Changing a nanobody against TATA-box-binding protein 1

The target is TATA-box-binding protein 1 from Arabidopsis thaliana.

Target sequence: TDQGLEGSNPVDLSKHPSGIVPTLQNIVSTVNLDCKLDLKAIALQARNAEYNPKRFAAVIMRIREPKTTALIFASGKMVCTGAKSEDFSKMAARKYARIVQKLGFPAKFKDFKIQNIVGSCDVKFPIRLEGLAYSHAAFSSYEPELFPGLIYRMKVPKIVLLIFVSGKIVITGAKMRDETYKAFENIYPVLSEFRKIQQ

Starting nanobody, numbered sequentially along the chain: EVQLLESGGGLVQPGGSLRLSCAASGFLFDTLMLSWVRQAPGKGPEWVSGIEIYEGDIYYAASVKGRFTISRDNSKNTLYLQMNSLRAEDTAVYYCARYILRDMEVVMDPRGQGTLVTVSS

Here is the predicted structure of the unmutated complex.
């Protein structure tokens, strides 16, 4: 195995004091194509398109660059998922709009909006979830009989973190990446305090 | 709309094995975790196992760890639960569940109709 995977730029500690930068895993965006669409026609003409109206009321379309998936509704509303950055999400959404235009529909690109950013990272140590939940009860839900992770509802920024005993963290609910980063930096001292110590 | 349909339940003797399947229809773009949850007669729901979507980690409840194996086939949009060394206390209706974020809460949306597993001699 190649042990030399650490060739990237150093982490900016002024922005990420923990030394850990969460990875952006999924960007969900929406845009209004602002025209009614014939989904059956789109599915028949477009490559890499699926449409099964008995199961789902949208055409599912995919492109490779940026690697994404779009949900295209008859109303002209479109959801774009799978991009790893906000810019790539917008770029992908524009490509889907262009594909719809080339199929003969007067698609516009109205009200593009980032709806959700999911990030994740690994603090590389296990976490005492029970203790964390008790100490931060106002923010925490930990019911392992119902869900294996601690659900931390941070108020500033308004972000939900899923904290797993393994040290894996999922950060969701952000509309800007800086909220993802800030939420992690806010939680990191708490995670360190409740690190599960081995002898 | 996402729909989940479980199958593979049945009657089995202690020590036996079953494999549950969950077929998903619709698109799962906002999923945080896919899980198996069970509910024994007269008891509340119990989370059994799950796959966290982004880091890919697999988690098991202590009561099933080492006996059950969760897996998924993304090409078929199907979640599986291989259950080995079954015990009477594993008797329950087993549901597959999708967990999402809604209004700052992690919720099941949806949960399937369930498949009954009965472990009895």
């Amino acid at each position: 195995t190649d042990q030399g995977l650490e060739g990237s730029n150093p982490v900016d500690l002024s922005k990420h004091p923990s030394g850990i930068v969460p990875t952006l895993q999924n960007i969900v965006s929406t845009v209004n194509l602002d025209c009614k669409l014939d989904l059956k026609a789109i599915a028949l003409q477009a490559r890499n398109a699926e449409y099964n109206p008995k199961r789902f009321a949208a055409v599912i379309m995919r492109i490779r660059e940026p690697k994404t998936t779009a949900l295209i509704f008859a109303s002209g509303k479109m959801v774009c998922t799978g991009a790893k950055s906000e810019d790539f999400s917008k770029m992908a959404a524009r490509k889907y709009a262009r594909i719809v235009q080339k199929l003969g529909f007067p698609a516009k690109f109205k009200d593009f909006k980032i709806q959700n950013i999911v990030g994740s990272c690994d603090v590389k140590f296990p976490i005492r979830l029970e203790g964390l939940a008790y100490s931060h009860a106002a923010f925490s839900s930990y019911e392992p009989e119902l869900f294996p992770g601690l659900i931390y509802r941070m108020k500033v920024p308004k972000i939900v973190l899923l904290i797993f005993v393994s040290g894996k963290i999922v950060i969701t609910g952000a509309k800007m990446r800086d909220e993802t980063y800030k939420a992690f930096e806010n939680i990191y001292p708490v995670l360190s305090e409740f690190r599960k110590i081995q002898q | 709309e996402v729909q989940l349909l479980e199958s593979g339940g049945g009657l089995v003797q202690p020590g036996g094995s079953l494999r549950l399947s969950c077929a998903a229809s619709g698109f799962l773009f906002d999923t945080l975790m896919l899980s198996w949850v069970r509910q024994a007669p007269g008891k509340g729901p119990e989370w059994v196992s799950g796959i966290e979507i982004y880091e890919g980690d697999i988690y098991y409840a202590a009561s099933v760890k080492g006996r059950f194996t969760i897996s998924r086939d993304n090409s078929k949009n199907t979640l599986y639960l291989q259950m080995n060394s079954l015990r009477a206390e594993d008797t329950a209706v087993y549901y597959c569940a999708r967990y999402i974020l809604r209004d700052m809460e992690v919720v099941m949306d949806p949960r399937g109709q369930g498949t009954l597993v009965t472990v009895s001699s």

All the structures and binding effects here come from computation rather than measurement.

1. Our first mutant changes the nanobody's Glu55 to Thr, Arg102 to Lys and Met104 to Gly. Glu55 hydrogen-bonds to target Ser120 and forms a salt bridge with Lys168, Arg102 has no steady partner, and Met104 lies against target Arg153, Lys158 and Val160. The modelled interaction gets weaker. No reliable bound structure emerges, so we cannot single out a cause.

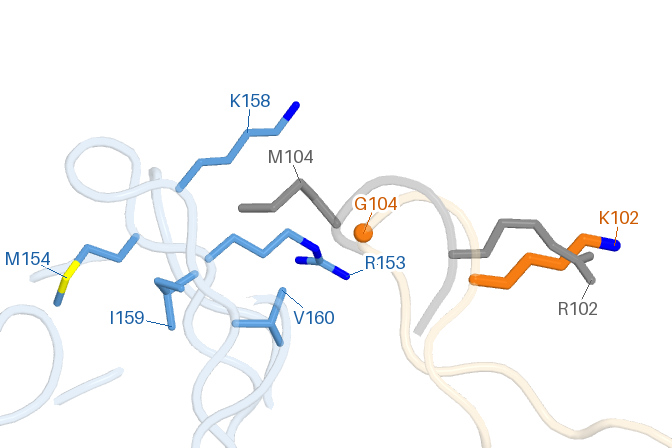
Met104 to Gly and Arg102 to Lys near target Arg153 and Val160, with old side chains gray, new ones orange and target residues blue. Each close-up shows one of several predicted models, with close polar atoms joined by dashes; the text goes by what most predictions agree on, which may be fewer bonds.

2. Next come Leu32 to Lys, Tyr54 to Met and Tyr59 to Met. Leu32 touches target Leu162, while the tyrosines pack against the target and hydrogen-bond to its Asn26 and Ser166, respectively. This mutant is expected to be a much weaker binder. Its placement is uncertain, but a charge beside leucine and the missing hydroxyls could both hurt.

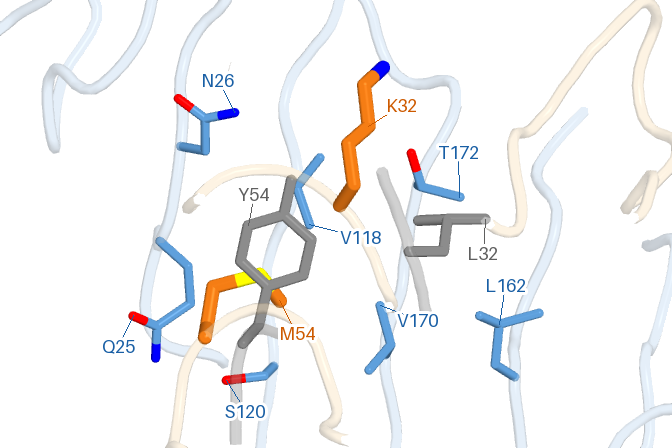
Tyr54 to Met and Leu32 to Lys, with target Asn26, Val118 and Leu162.

3. We change Glu55 to Ile, Tyr99 to Arg and Met104 to Leu. Tyr99 rests on target Phe147 and hydrogen-bonds to the backbone of Leu146. The combination is computed to be unfavorable, with no dependable pose. Losing Tyr99's ring or Glu55's salt bridge may contribute.

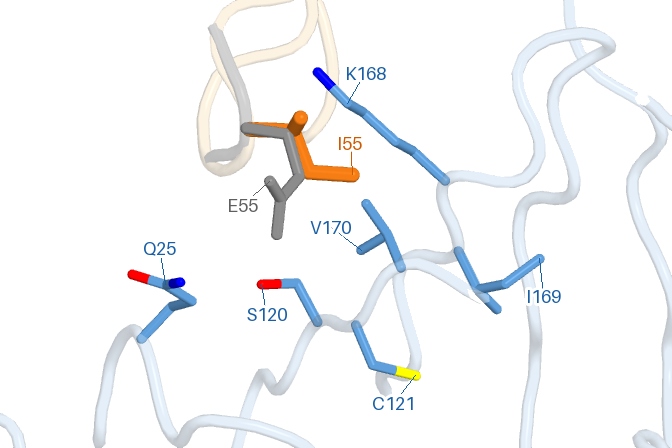
Glu55 to Ile, with target Ser120 and Lys168.

4. Now we take Met104 to Gly alone, at the contact with target Arg153, Lys158 and Val160. The modelled interaction gets much weaker, and the pose is unclear. This parent sequence probably depends on methionine's packing, or cannot afford glycine's flexibility in CDR3, the third binding loop.

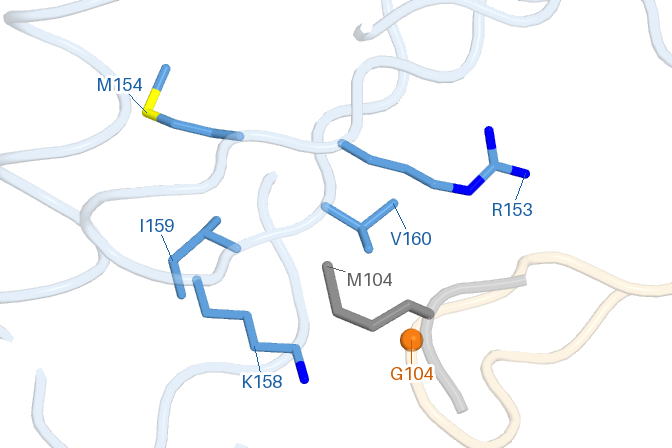
Met104 to Gly, with target Arg153, Lys158 and Val160.

5. Glu52 to Phe joins Tyr99 to Arg and Met104 to Leu. Glu52, in CDR2, touches target Phe164 and Val170. The set is computed to be strongly unfavorable. With no trustworthy structure, contacts cannot tell us why.

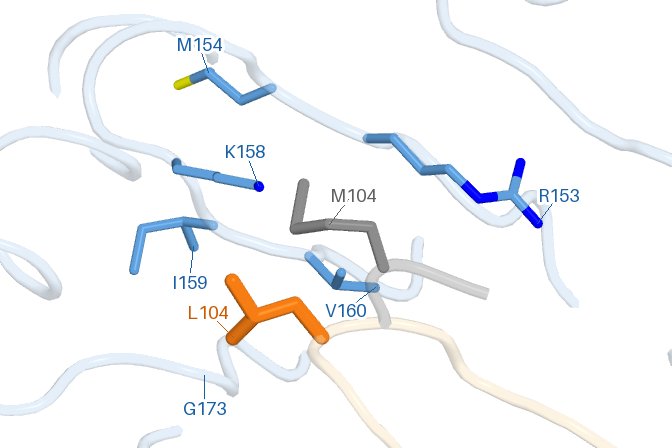
Met104 to Leu, with target Arg153, Lys158 and Val160.

6. We try Phe29 to His, Glu52 to Val and Tyr54 to Asn. Phe29 meets target Val28, Leu71 and Thr81, and Tyr54 meets target Gln25, Asn26 and Val118. The mutant is expected to be a slightly stronger binder and becomes the parent sequence. His29 retains target Leu71 and Thr81, and Asn54 touches target Gln25, although Glu55 loses its salt bridge. Val52 may suit the target's nonpolar Phe164 better than glutamate does, but its share is unknown.

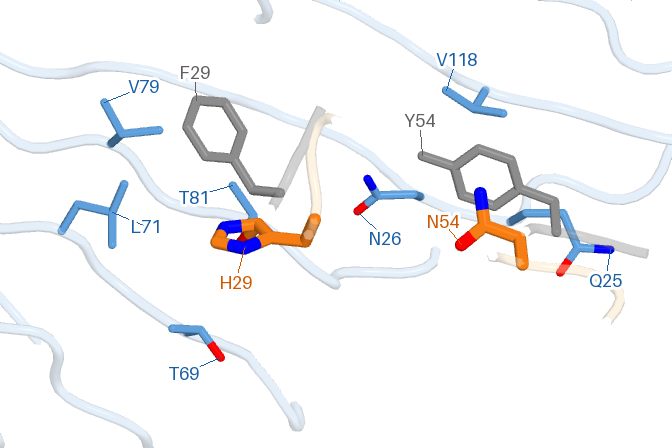
Phe29 to His and Tyr54 to Asn, with target Gln25, Asn26, Leu71 and Thr81.

7. Here we change His29 to Leu, Met33 to Glu and Tyr99 to Arg. Met33 sits against target Phe147, Pro148 and Phe164. The modelled interaction gets far weaker, without a settled pose. Plausibly, this hydrophobic patch accommodates the new charges poorly.

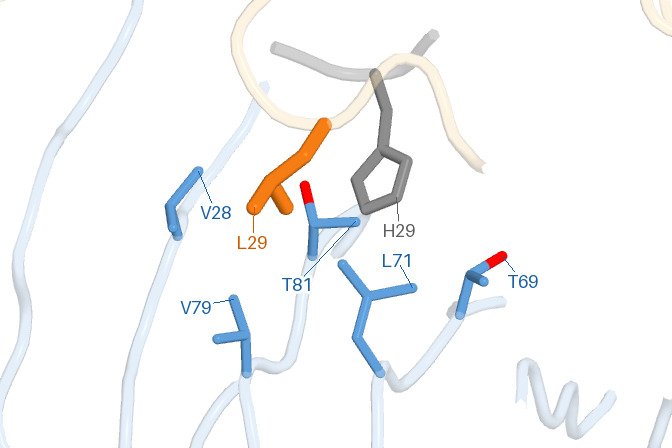
His29 to Leu, with target Leu71 and Thr81.

8. This mutant has just Glu55 to Thr. The glutamate still hydrogen-bonds to target Ser120. The change is computed to be strongly favorable, and we carry it forward. Thr55 touches target Gln25, while Asn54 shifts to target Val118. With the salt bridge already gone, a small neutral residue probably avoids the cost of an unpaired charge at the interface.

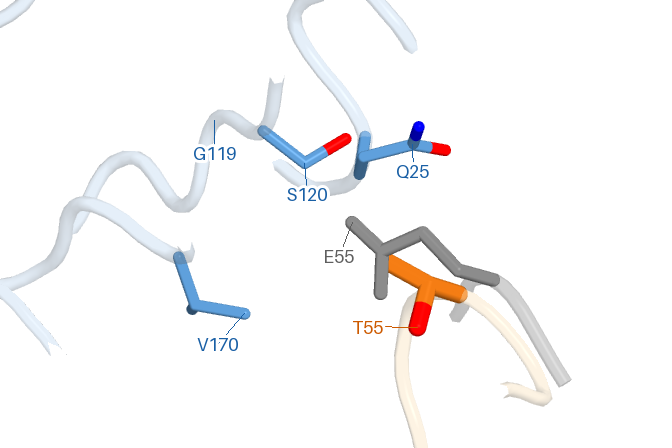
Glu55 to Thr, with target Gln25 and Ser120.

9. Next are His29 to Met, Asn54 to Trp and Met104 to Trp. The old residues touch the target at Leu71 and Thr81, at Val118, and from Lys158 to Val160, respectively. We get what is expected to be a much weaker binder. Each replacement reaches more target residues, but Phe27 loses target Phe56 and Thr55 loses target Gln25. The added bulk may disturb the fit elsewhere.

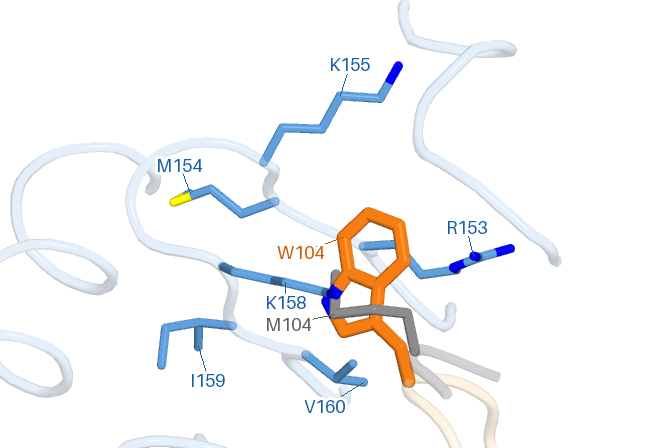
Met104 to Trp, with target Arg153, Lys155, Lys158 and Val160.

10. We change Phe27 to Trp, Tyr59 to Leu and Leu101 to Ser. Their target partners include Phe56, Phe164 and Val160, respectively. The modelled interaction stays about the same, so we keep the parent sequence. Trp27 and Leu59 hold those partners, Ser101 hardly reaches the target, and Asn54 gains a hydrogen bond to target Asn26. Gains and losses may cancel.

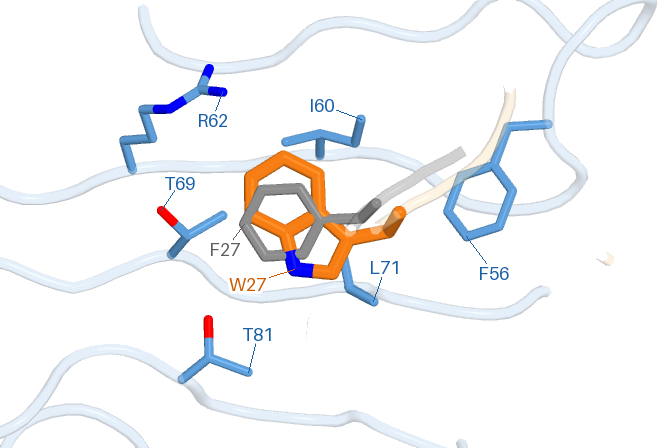
Phe27 to Trp, with target Phe56, Thr69 and Leu71.

11. Asn54 to Tyr, beside target Val118, now accompanies Tyr99 to Arg and Met104 to Leu. This is computed to be highly unfavorable, and the nanobody cannot be placed reliably. Suspicion falls on the recurring Arg99, though it is not isolated.

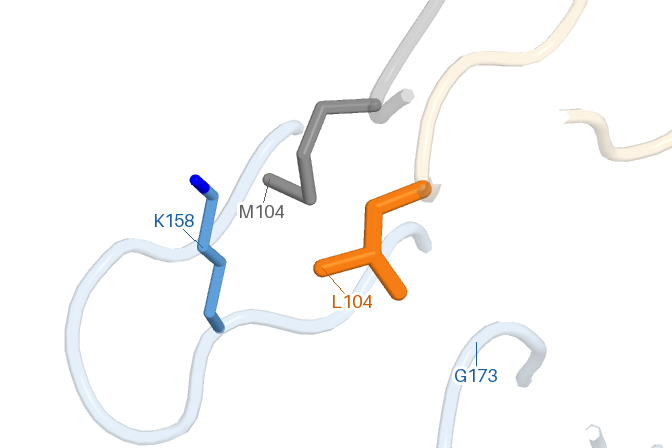
Met104 to Leu near target Lys158 and Gly173, with the old binder overlaid on the new pose.

12. Consider His29 to Phe, Val52 to Met and Met104 to Gly. His29 contacts target Leu71 and Thr81, Val52 target Phe164, and Met104 target Lys158 through Val160. The modelled interaction gets slightly stronger, giving a new parent sequence. Phe29 and Met52 keep the same partners, and the Gly104 backbone hydrogen-bonds to target Arg153. Asn54 also bonds to target Asn26. Given mutant 4, glycine's effect seems to depend on the surrounding sequence.

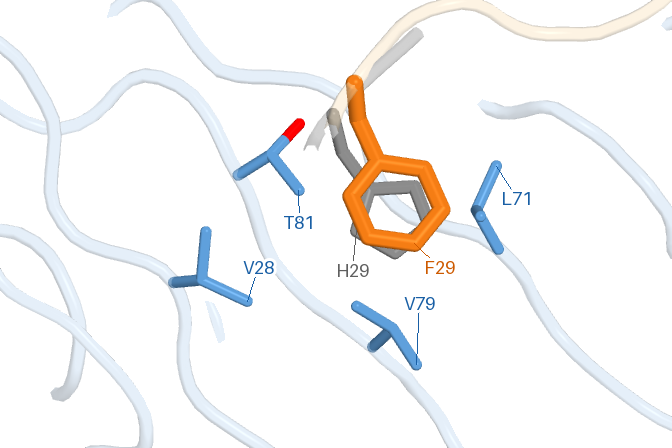
His29 to Phe, with target Leu71 and Thr81.

13. We make Phe29 to Pro, Tyr99 to Phe and Met108 to Leu. Phe29 covers target Leu71 and Thr81, Tyr99 bonds to target Leu146, and Met108 has no lasting contact. The mutant is expected to be a weaker binder. Pro29 keeps only target Leu71, and Phe99 only target Phe147. The smaller side chain at 29 and the missing hydroxyl at 99 are both plausible causes.

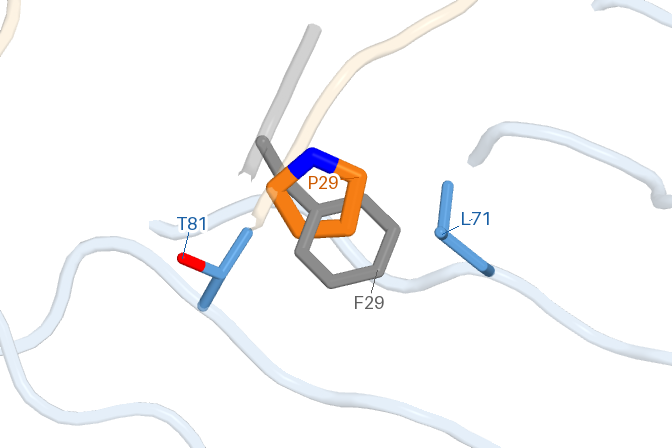
Phe29 to Pro, with target Leu71 and Thr81.

14. Now come Asn54 to Tyr, Tyr99 to Arg and Leu101 to Ser, at contacts with target Asn26, Leu146 and Val160, respectively. The modelled interaction gets much weaker. Tyr54 keeps the bond to target Asn26, and Ser101 bonds to target Asn116 and Thr172. However, Arg99 and Gly104 lose their hydrogen bonds, which may outweigh those additions.

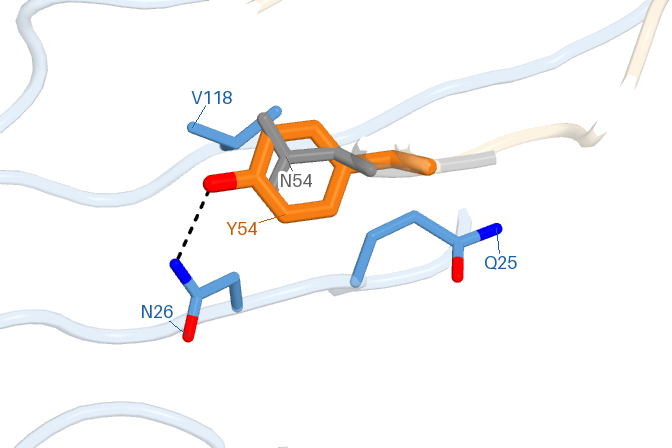
Asn54 to Tyr, with target Gln25, Asn26 and Val118.

15. We change Phe27 to Asn, Met33 to Tyr and Thr55 to Asn. Phe27 spans target Phe56, Ile60, Thr69 and Leu71, Met33 meets target Phe147 and Pro148, and Thr55 meets target Gln25. The set is computed to be very unfavorable. Tyr33 keeps its partners, but Asn27 loses target Ile60 and Thr69, and Asn55 only grazes the surface. Looser packing may be responsible.

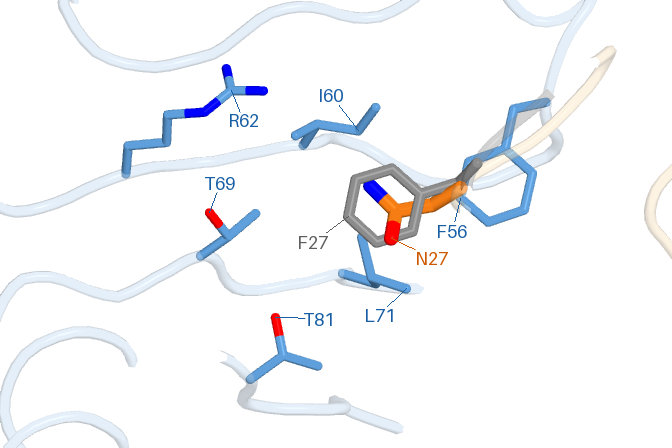
Phe27 to Asn, with target Phe56, Ile60, Thr69 and Leu71.

16. This mutant combines Phe27 to Thr, Asp57 to Trp and Leu101 to Tyr. Asp57 pairs with the charge of target Lys168, and Leu101 touches target Val160. The combination is computed to be roughly neutral and is not kept. Thr27 loses target Ile60 and Thr69, while Trp57 spreads over target Ser120 and Lys168 through Val170, and Tyr101 adds target Thr172 and Gly173. The new rings may compensate for the lost one.

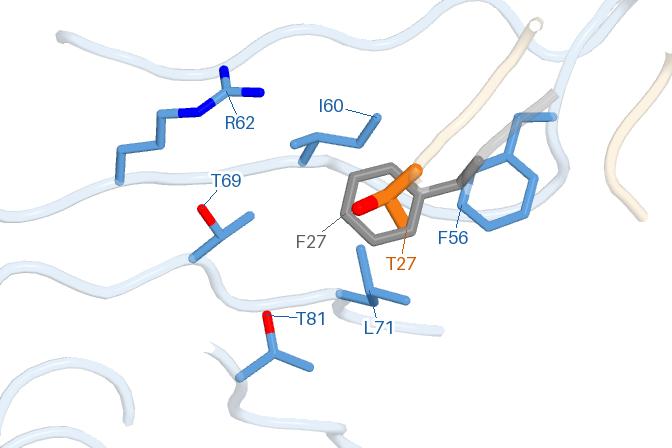
Phe27 to Thr, with target Phe56, Ile60, Thr69 and Leu71.

17. We change Leu32 to Met, in CDR1 against target Leu162. The modelled interaction is essentially unchanged, and the parent sequence stays. Met32 also reaches target Phe147, and the nanobody's Glu1, Gln3 and Ser25 gain hydrogen bonds to target Arg55. Either hydrophobic residue seems adequate, and the extra contacts bring no predicted benefit.

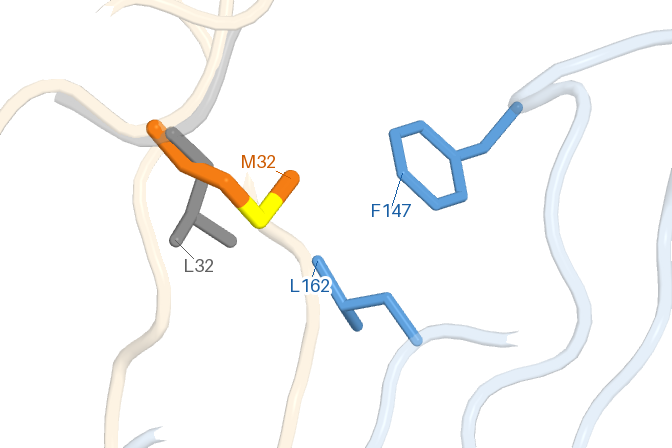
Leu32 to Met, with target Phe147 and Leu162.

The best design overall is mutant 12, which is expected to be a much stronger binder than the start and has a confidently predicted interface. It carries Glu52 to Met, Tyr54 to Asn, Glu55 to Thr and Met104 to Gly, with Phe29 restored.

Final sequence: EVQLLESGGGLVQPGGSLRLSCAASGFLFDTLMLSWVRQAPGKGPEWVSGIMINTGDIYYAASVKGRFTISRDNSKNTLYLQMNSLRAEDTAVYYCARYILRDGEVVMDPRGQGTLVTVSS

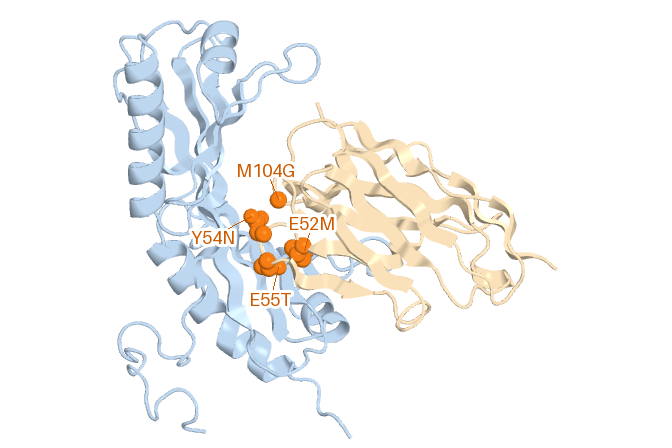
The final complex, with the target pale blue, the binder pale orange and side chains that differ from the start as orange spheres.

So what does this target want? The predictions favor hydrophobic side chains across its strands and loops: binder Phe27 and Phe29 around target Leu71, Leu32 on target Leu162, Met33 on target Phe147 and Pro148, and Met52 and Tyr59 on target Phe164. Binder Tyr99 and the unvaried framework Trp47 both pack against the target loop around Leu146 and hydrogen-bond to its backbone. Near target Gln25 and Asn26, the predictions favor small neutral polar residues at binder positions 54 and 55, with Thr55 giving the clearest isolated gain.

They disfavor every mutant that replaces Tyr99 or puts a charge at binder position 32 or 33, although those changes always come with others. Gly104 is accommodated in the final setting but costly in the starting one, and more contacts alone do not ensure stronger predicted binding.